Q: The target is a bacterial DUF4363 family protein: MKQFISLSLLLFLIITTTSQAGNFSEEAGIMYIQSHMANEMLYSCEKLSPEFAKVNEMLIANWKANNKNTLKVGKKFSDHDAKTQGYKFEEMLAKQKKQILDKTNKMEGQKLADQCALALSVFMRETFK

The starting minibinder is: RREKLKLLIDLLKEIVDTFNAGEGDVVDLAKAFIKKAKKVKDKVKDDPKVELLAPLIISITERIKNAKNEKDVKAYVSFLAGLKKNLEDIVA

The two are predicted to dock like this:
Amino acid sequence: MKQFISLSLLLFLIITTTSQAGNFSEEAGIMYIQSHMANEMLYSCEKLSPEFAKVNEMLIANWKANNKNTLKVGKKFSDHDAKTQGYKFEEMLAKQKKQILDKTNKMEGQKLADQCALALSVFMRETFK
Amino acid sequence: RREKLKLLIDLLKEIVDTFNAGEGDVVDLAKAFIKKAKKVKDKVKDDPKVELLAPLIISITERIKNAKNEKDVKAYVSFLAGLKKNLEDIVA
Repeated sequence: MKQFISLSLLLFLIITTTSQAGNFSEEAGIMYIQSHMANEMLYSCEKLSPEFAKVNEMLIANWKANNKNTLKVGKKFSDHDAKTQGYKFEEMLAKQKKQILDKTNKMEGQKLADQCALALSVFMRETFK
Repeated sequence: RREKLKLLIDLLKEIVDTFNAGEGDVVDLAKAFIKKAKKVKDKVKDDPKVELLAPLIISITERIKNAKNEKDVKAYVSFLAGLKKNLEDIVA
């Protein structure tokens, strides 16, 4: 079973496709990772317009509050996965943050706008349910 | 909540369709849409989560108004189209 092995690919697939996590604990684990890199995921919006900084902060805070219990489950899954697979969470997270920021820094115009809209869909979905 | 999200979707559709048509003065059109967006903001103020989105729409429309070239206008309009799709997916 290949859980979280292709995290950089998974990050892009989450933005562009429906989530296909095999169970609630896995999906919660993905959300836990997103909670730690939400600012980096939404950086495309801030690059598009600096006014997004305040809106992103409010959206992330609402998303975290609405998913508080799910994020507790996600932390447990993520801790177990890191131990089982032999990686350090903070090192994996730093790599994912660098990858998305490096990619976003190369974006402009319509590509940047599209990336912003896709990133927002992750954090907006739980805010309006 | 669904009906309030539909008000935002209708506003976004009108903005996107108007600027995609490419007719008229961008500054005058953006000014009119900022006024309309503020009225929609008032109509959705009872739901603070939905109201959160109105400042985004206003801010991006302000940037359309102040854009220095057509490429920037297209990028901002593309964002508004994406936001519309996100809301449509939520209410579907």

Every structure and binding outcome here is a computed prediction, not a measurement.

The first design makes the binder replacements Ser59Phe and Asn86Tyr. Ser59 grazes target Ser49 and Glu51; Asn86 hydrogen-bonds to the target's Ala117 backbone and rests against Ser121 and Met124. What happens?

A: It is predicted to bind far more weakly, with no reliable pose. Either ring may be too bulky where a small polar residue sat.

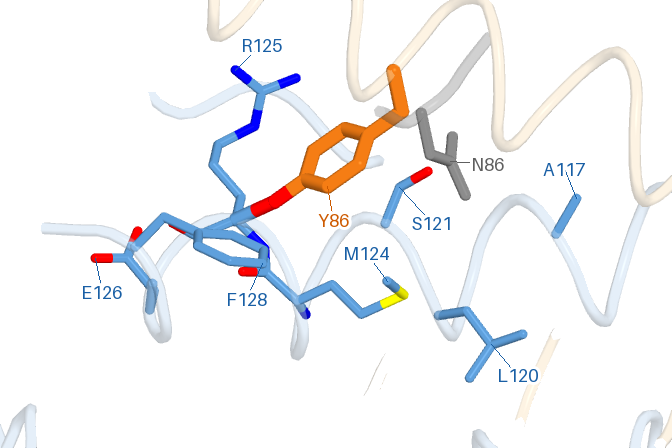
Asn86Tyr near Ala117, Ser121 and Met124, with the old side chain gray, the new one orange and target residues blue. Each close-up shows one of several predicted models, with close polar atoms joined by dashes; a bond that most other predictions lack is treated as absent in the text.

Q: What about Leu52Ile with Leu53Ala? In binder helix 3, Leu52 touches target Met58 and Leu59, and Leu53 touches target Met124 and Phe128.

A: Predicted binding is about the same, so the starting design remains the incumbent. Ile52 keeps only Met58, and Ala53 makes no lasting contact, suggesting that the lost packing is dispensable.

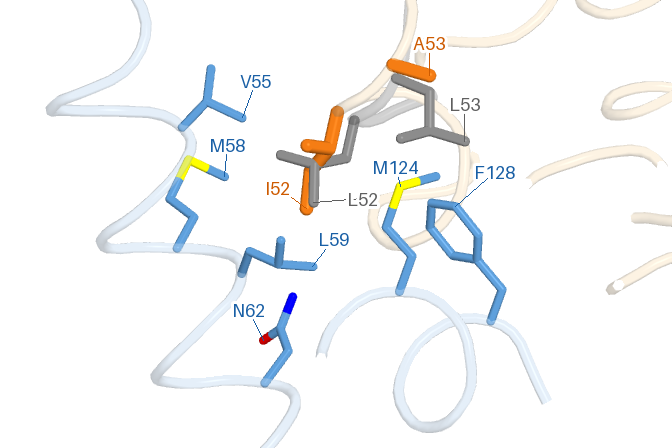
Leu52Ile and Leu53Ala with target Met58, Leu59, Met124 and Phe128.

Q: Binder Arg63 forms a salt bridge with target Glu51 and touches Ser49, while Ile90 lies against target Met124, Arg125 and Phe128. How do Arg63Met and Ile90Lys fare?

A: Much weaker binding is predicted, and the pose is uncertain. Lysine would bring a positive charge to a largely hydrophobic patch beside an arginine, a plausible cause, though the replacements cannot be separated.

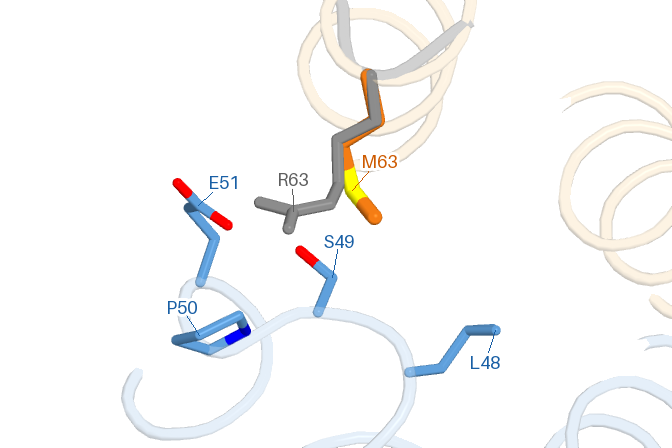
Arg63Met, laid onto the incumbent's pose, near target Ser49 and Glu51.

Q: Next come Leu56Phe and Ala75Phe. Leu56 sits against target Phe52 and Val55, and Ala75 against target Gly109.

A: This design is predicted to bind far more weakly and finds no convincing pose. Alanine facing glycine implies a close approach, probably leaving little room for a ring; Phe56 may also crowd its neighbors.

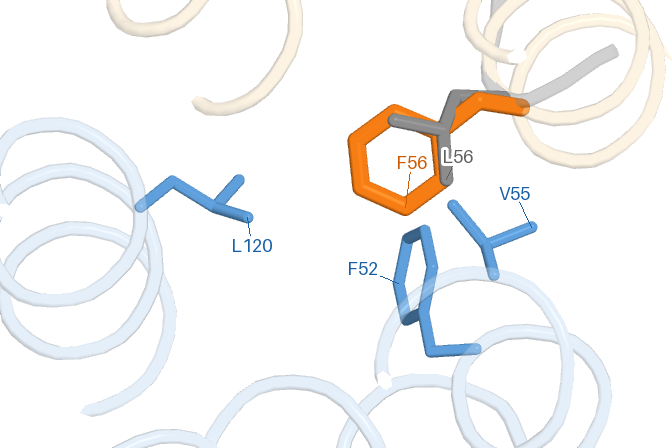
Leu56Phe with target Phe52, Val55 and Leu120.

Q: And Leu56Val with Ile90Phe, where the old residues meet the target's Phe52 and Met124 patches, respectively?

A: The prediction is weaker binding. Val56 trades target Val55 for Glu51. Phe90 keeps its partners, but binder Arg1 and Val50 lose target Phe128. The shorter valine may fill its site poorly, or the ring may displace nearby packing.

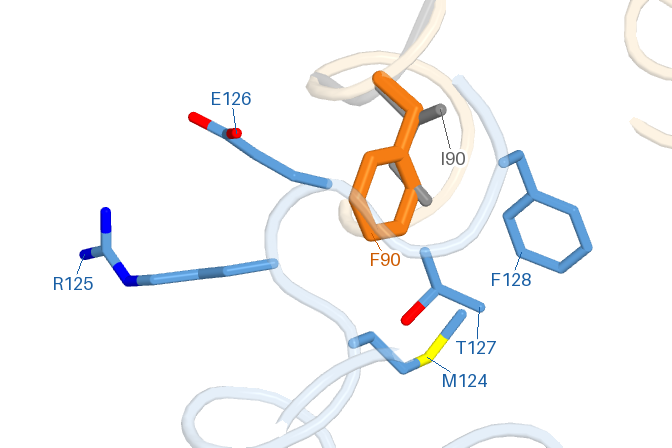
Ile90Phe near target Met124, Arg125 and Phe128, with the old binder laid onto the new pose.

Q: What do Arg1Glu and Phe79Met do? Arg1 touches target Phe128; Phe79, in binder helix 4, nestles among target Leu48, Phe52, Cys116, Ala117 and Leu120.

A: They leave predicted binding essentially unchanged. Glu1 keeps Phe128 and hydrogen-bonds to the target's Lys129 backbone. Met79 touches only target Leu48, Ser49 and Phe52. A flexible hydrophobic chain seems adequate here, unless the new hydrogen bond offsets a loss.

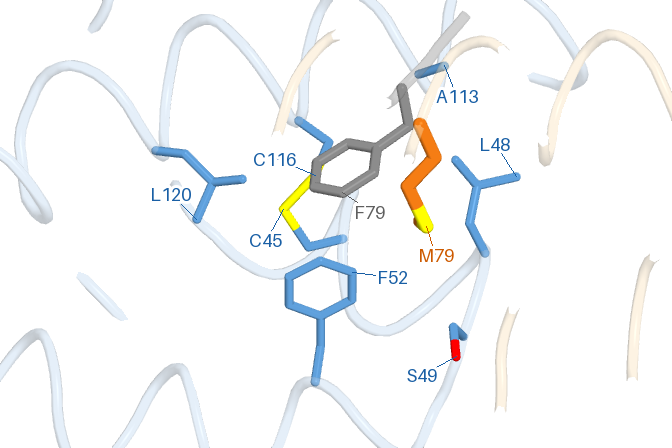
Phe79Met with target Leu48, Ser49, Phe52, Cys116 and Leu120.

Q: Binder Leu5 contacts target Phe128, and Leu87 contacts target Met124. What follows from Leu5Trp and Leu87Tyr?

A: The design is predicted to bind much more weakly. Both rings keep those partners, yet binder Arg1 and Val50 lose Phe128. The extra bulk may disturb the packing around that target residue.

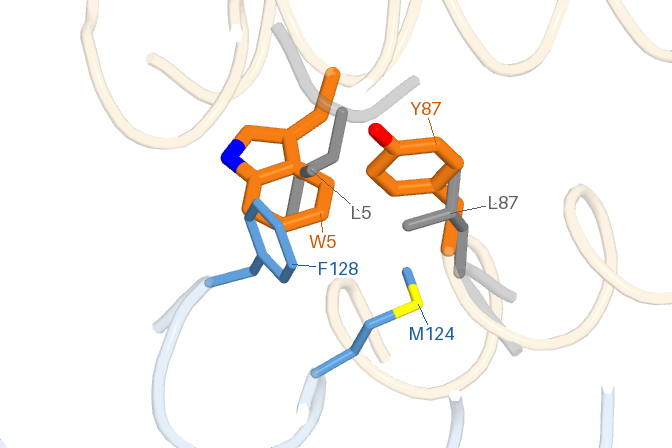
Leu87Tyr and Leu5Trp with target Met124 and Phe128.

Q: How about Val50Phe with Phe79Tyr? Val50 touches target Phe128, and Phe79 occupies the pocket around target Phe52 and Leu120.

A: Binding is predicted to be far weaker, with no dependable pose. Tyrosine could bury a hydroxyl in a hydrophobic pocket, while Phe50 could crowd Phe128.

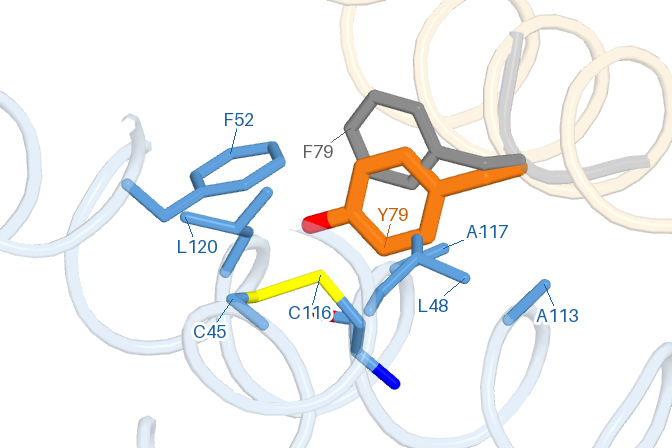
Phe79Tyr, laid onto the incumbent's pose, among target Leu48, Phe52, Cys116 and Leu120.

Q: Leu29Ile falls in binder helix 2 and Pro55Lys in helix 3. Neither old residue touches the target consistently. What is the result?

A: This design is predicted to bind more tightly and becomes the incumbent. Neither new residue has a steady target contact, so contacts do not explain the gain. Removing proline, which lacks a backbone amide hydrogen, may steady helix 3, although Ile29 could also contribute.

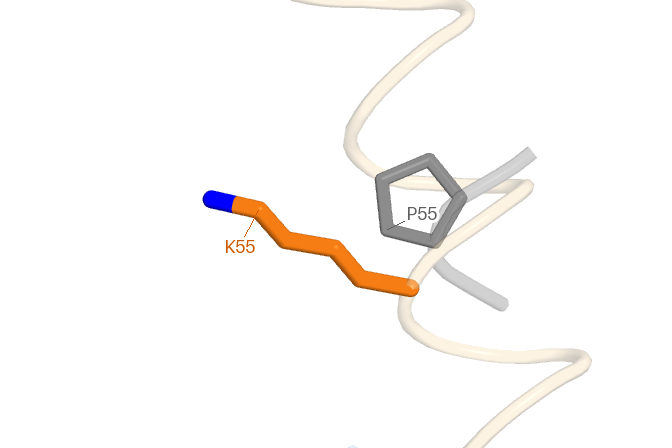
Pro55Lys, with no target residue near enough to draw.

Q: In this incumbent, Lys49 hydrogen-bonds to target Asn62 and touches Met58 and Phe128, while Leu53 touches Phe128. What about Lys49Glu and Leu53Ser?

A: Predicted binding weakens. Glu49 touches only target Thr127, and Ser53 merely brushes target Met124 and Phe128. Since alanine was tolerated at 53, losing lysine's reach or adding serine's polarity seems likelier to matter than losing leucine's bulk.

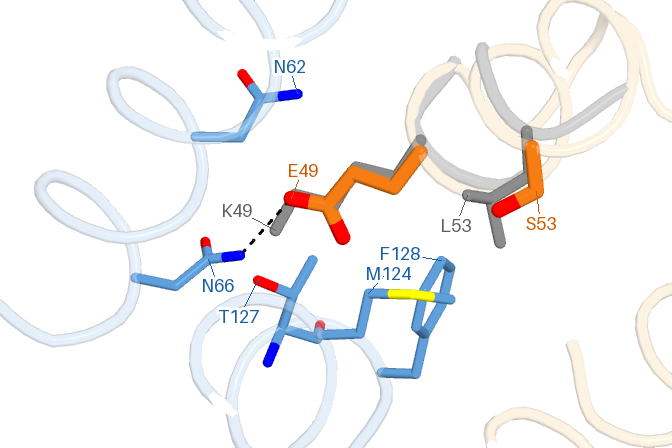
Lys49Glu and Leu53Ser near target Asn62, Thr127 and Phe128, with the old binder laid onto the new pose.

Q: Leu56Met and Leu83Ile change the leucine against target Phe52 and Val55 and the one against target Met124. How do they compare?

A: The pair is predicted to bind more weakly than the incumbent. Both keep the same partners, so contacts offer no explanation; leucine's particular shape may matter at either site.

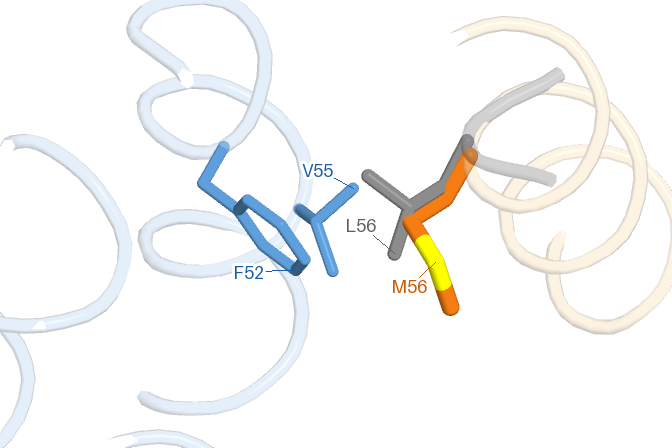
Leu56Met with target Phe52 and Val55.

Q: And Leu53Trp with Asn86His? Leu53 leans on target Phe128, and Asn86 bonds to the target's Ala117 backbone.

A: The prediction is far weaker binding, without a trustworthy pose. Both designs with a ring at 86 fare this way, hinting at limited space against the target helix, though tryptophan could also clash.

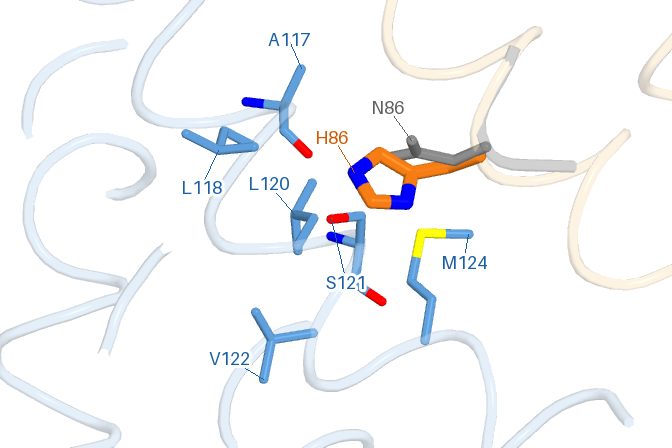
Asn86His, laid onto the incumbent's pose, beside target Ala117, Ser121 and Met124.

Q: Binder Ile60 only skims target Ser49 and Phe52. Arg63 hydrogen-bonds to Ser49 and pairs with target Glu51. What do Ile60Leu and Arg63Glu bring?

A: This design is predicted to bind more tightly, and it takes over as incumbent. Leu60 settles against Phe52, and binder Leu56 gains contact with Glu51. Glu63 keeps the Ser49 hydrogen bond but puts a like charge near Glu51. Better hydrophobic packing may outweigh that repulsion; the salt bridge appears unnecessary.

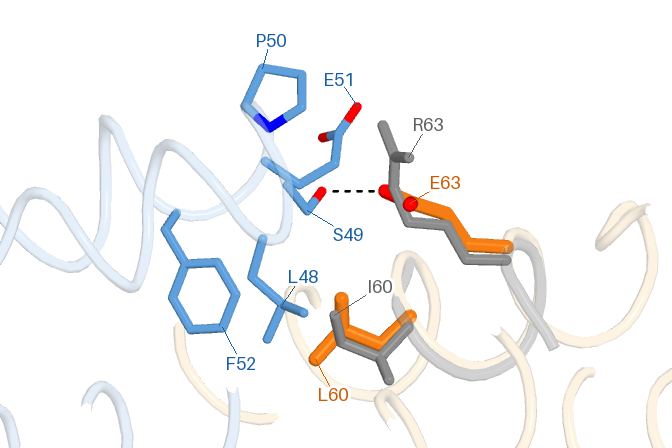
Arg63Glu and Ile60Leu with target Ser49, Glu51 and Phe52.

Q: What of Lys49Glu with Leu56Asp? Lys49 now meets target Met58, Asn62 and Phe128, and Leu56 meets target Glu51, Phe52 and Val55.

A: Together they are predicted to bind far more weakly. Glu49 keeps Met58 and its Asn62 hydrogen bond but exchanges Phe128 for target Thr127. Asp56 loses Val55 and sits near Glu51. A negative charge between a hydrophobic ring and another acid is probably costly.

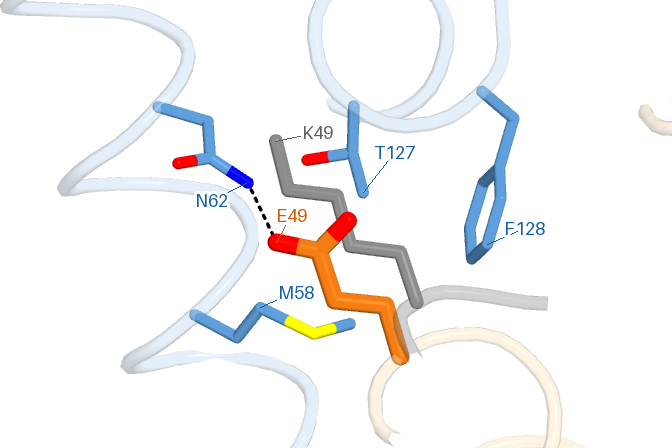
Lys49Glu with target Met58, Asn62, Thr127 and Phe128.

Q: In binder helix 4, Lys74 grazes target Gln110 and Tyr76 rests on target Leu48. What happens with Lys74Ser and Tyr76Phe?

A: Predicted binding hardly moves, and the incumbent stays. Both contacts persist, suggesting that neither the lysine's charge nor the tyrosine's hydroxyl contributes much.

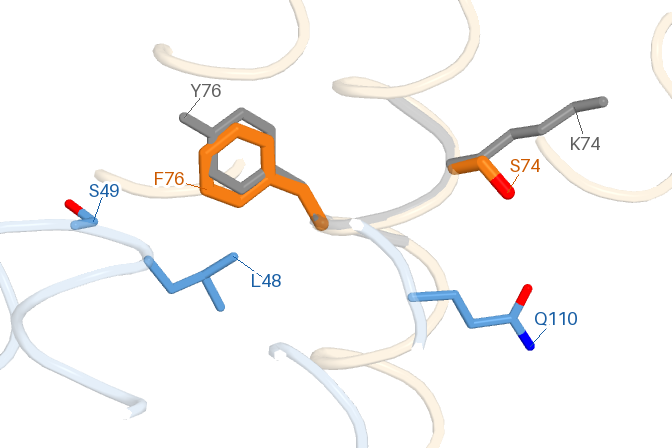
Tyr76Phe and Lys74Ser with target Leu48, Ser49 and Gln110.

Q: And Arg1His with Leu52Met? Arg1 bonds to the target's Thr127 backbone and touches Phe128; Leu52 touches target Lys54, Val55 and Met58.

A: The design is predicted to bind about as tightly as the incumbent. His1 keeps Phe128 without the hydrogen bond, and Met52 keeps Val55 and Met58. Both positions seem forgiving.

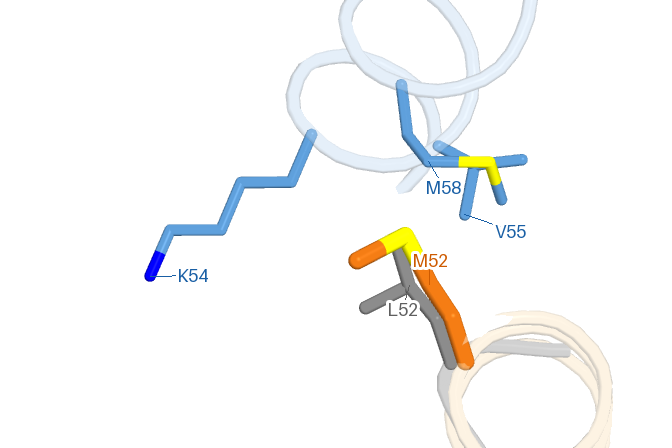
Leu52Met with target Lys54, Val55 and Met58.

Q: Which design comes out best?

A: The incumbent carrying Leu29Ile, Pro55Lys, Ile60Leu and Arg63Glu. It is predicted to bind far more tightly than the start, with a confidently modelled interface.

Its sequence is: RREKLKLLIDLLKEIVDTFNAGEGDVVDIAKAFIKKAKKVKDKVKDDPKVELLAKLIISLTEEIKNAKNEKDVKAYVSFLAGLKKNLEDIVA

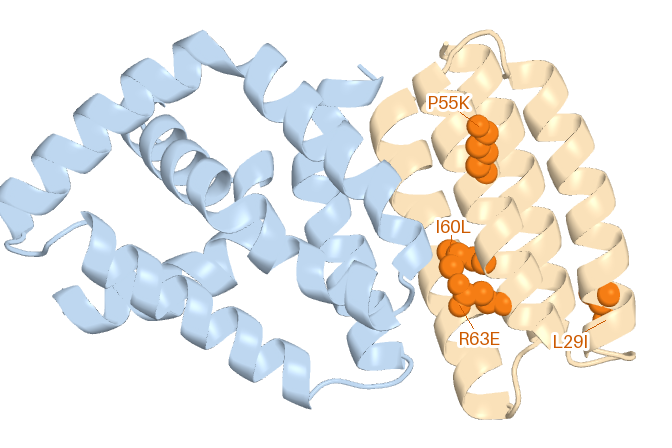
The final complex, with the target pale blue, the binder pale orange and side chains that differ from the start as orange spheres.

Q: What does this target want from a binder?

A: The predictions favor hydrophobic side chains of closely fitting size, mostly on binder helices 3 and 4. Leu56, Leu60 and Phe79 cover the patch around target Phe52, with methionine apparently tolerated at 79. Leu83, Leu87 and Ile90 meet target Met124, while Leu5, Val50 and Ile90 surround target Phe128. The favored design also keeps a small Ala75 facing target Gly109, Asn86 bonded to the target's Ala117 backbone, Lys49 reaching target Asn62, and no proline at 55. Binder positions 1, 52, 74 and 76 allow some variation, 53 accepts alanine, and 63 need not be positive.

The predictions argue against adding large rings at these close contacts, placing charges or hydroxyls in the hydrophobic patches, and replacing Leu56, which fares worse in every design that alters it. Because all replacements come in pairs, each single-position preference remains an inference.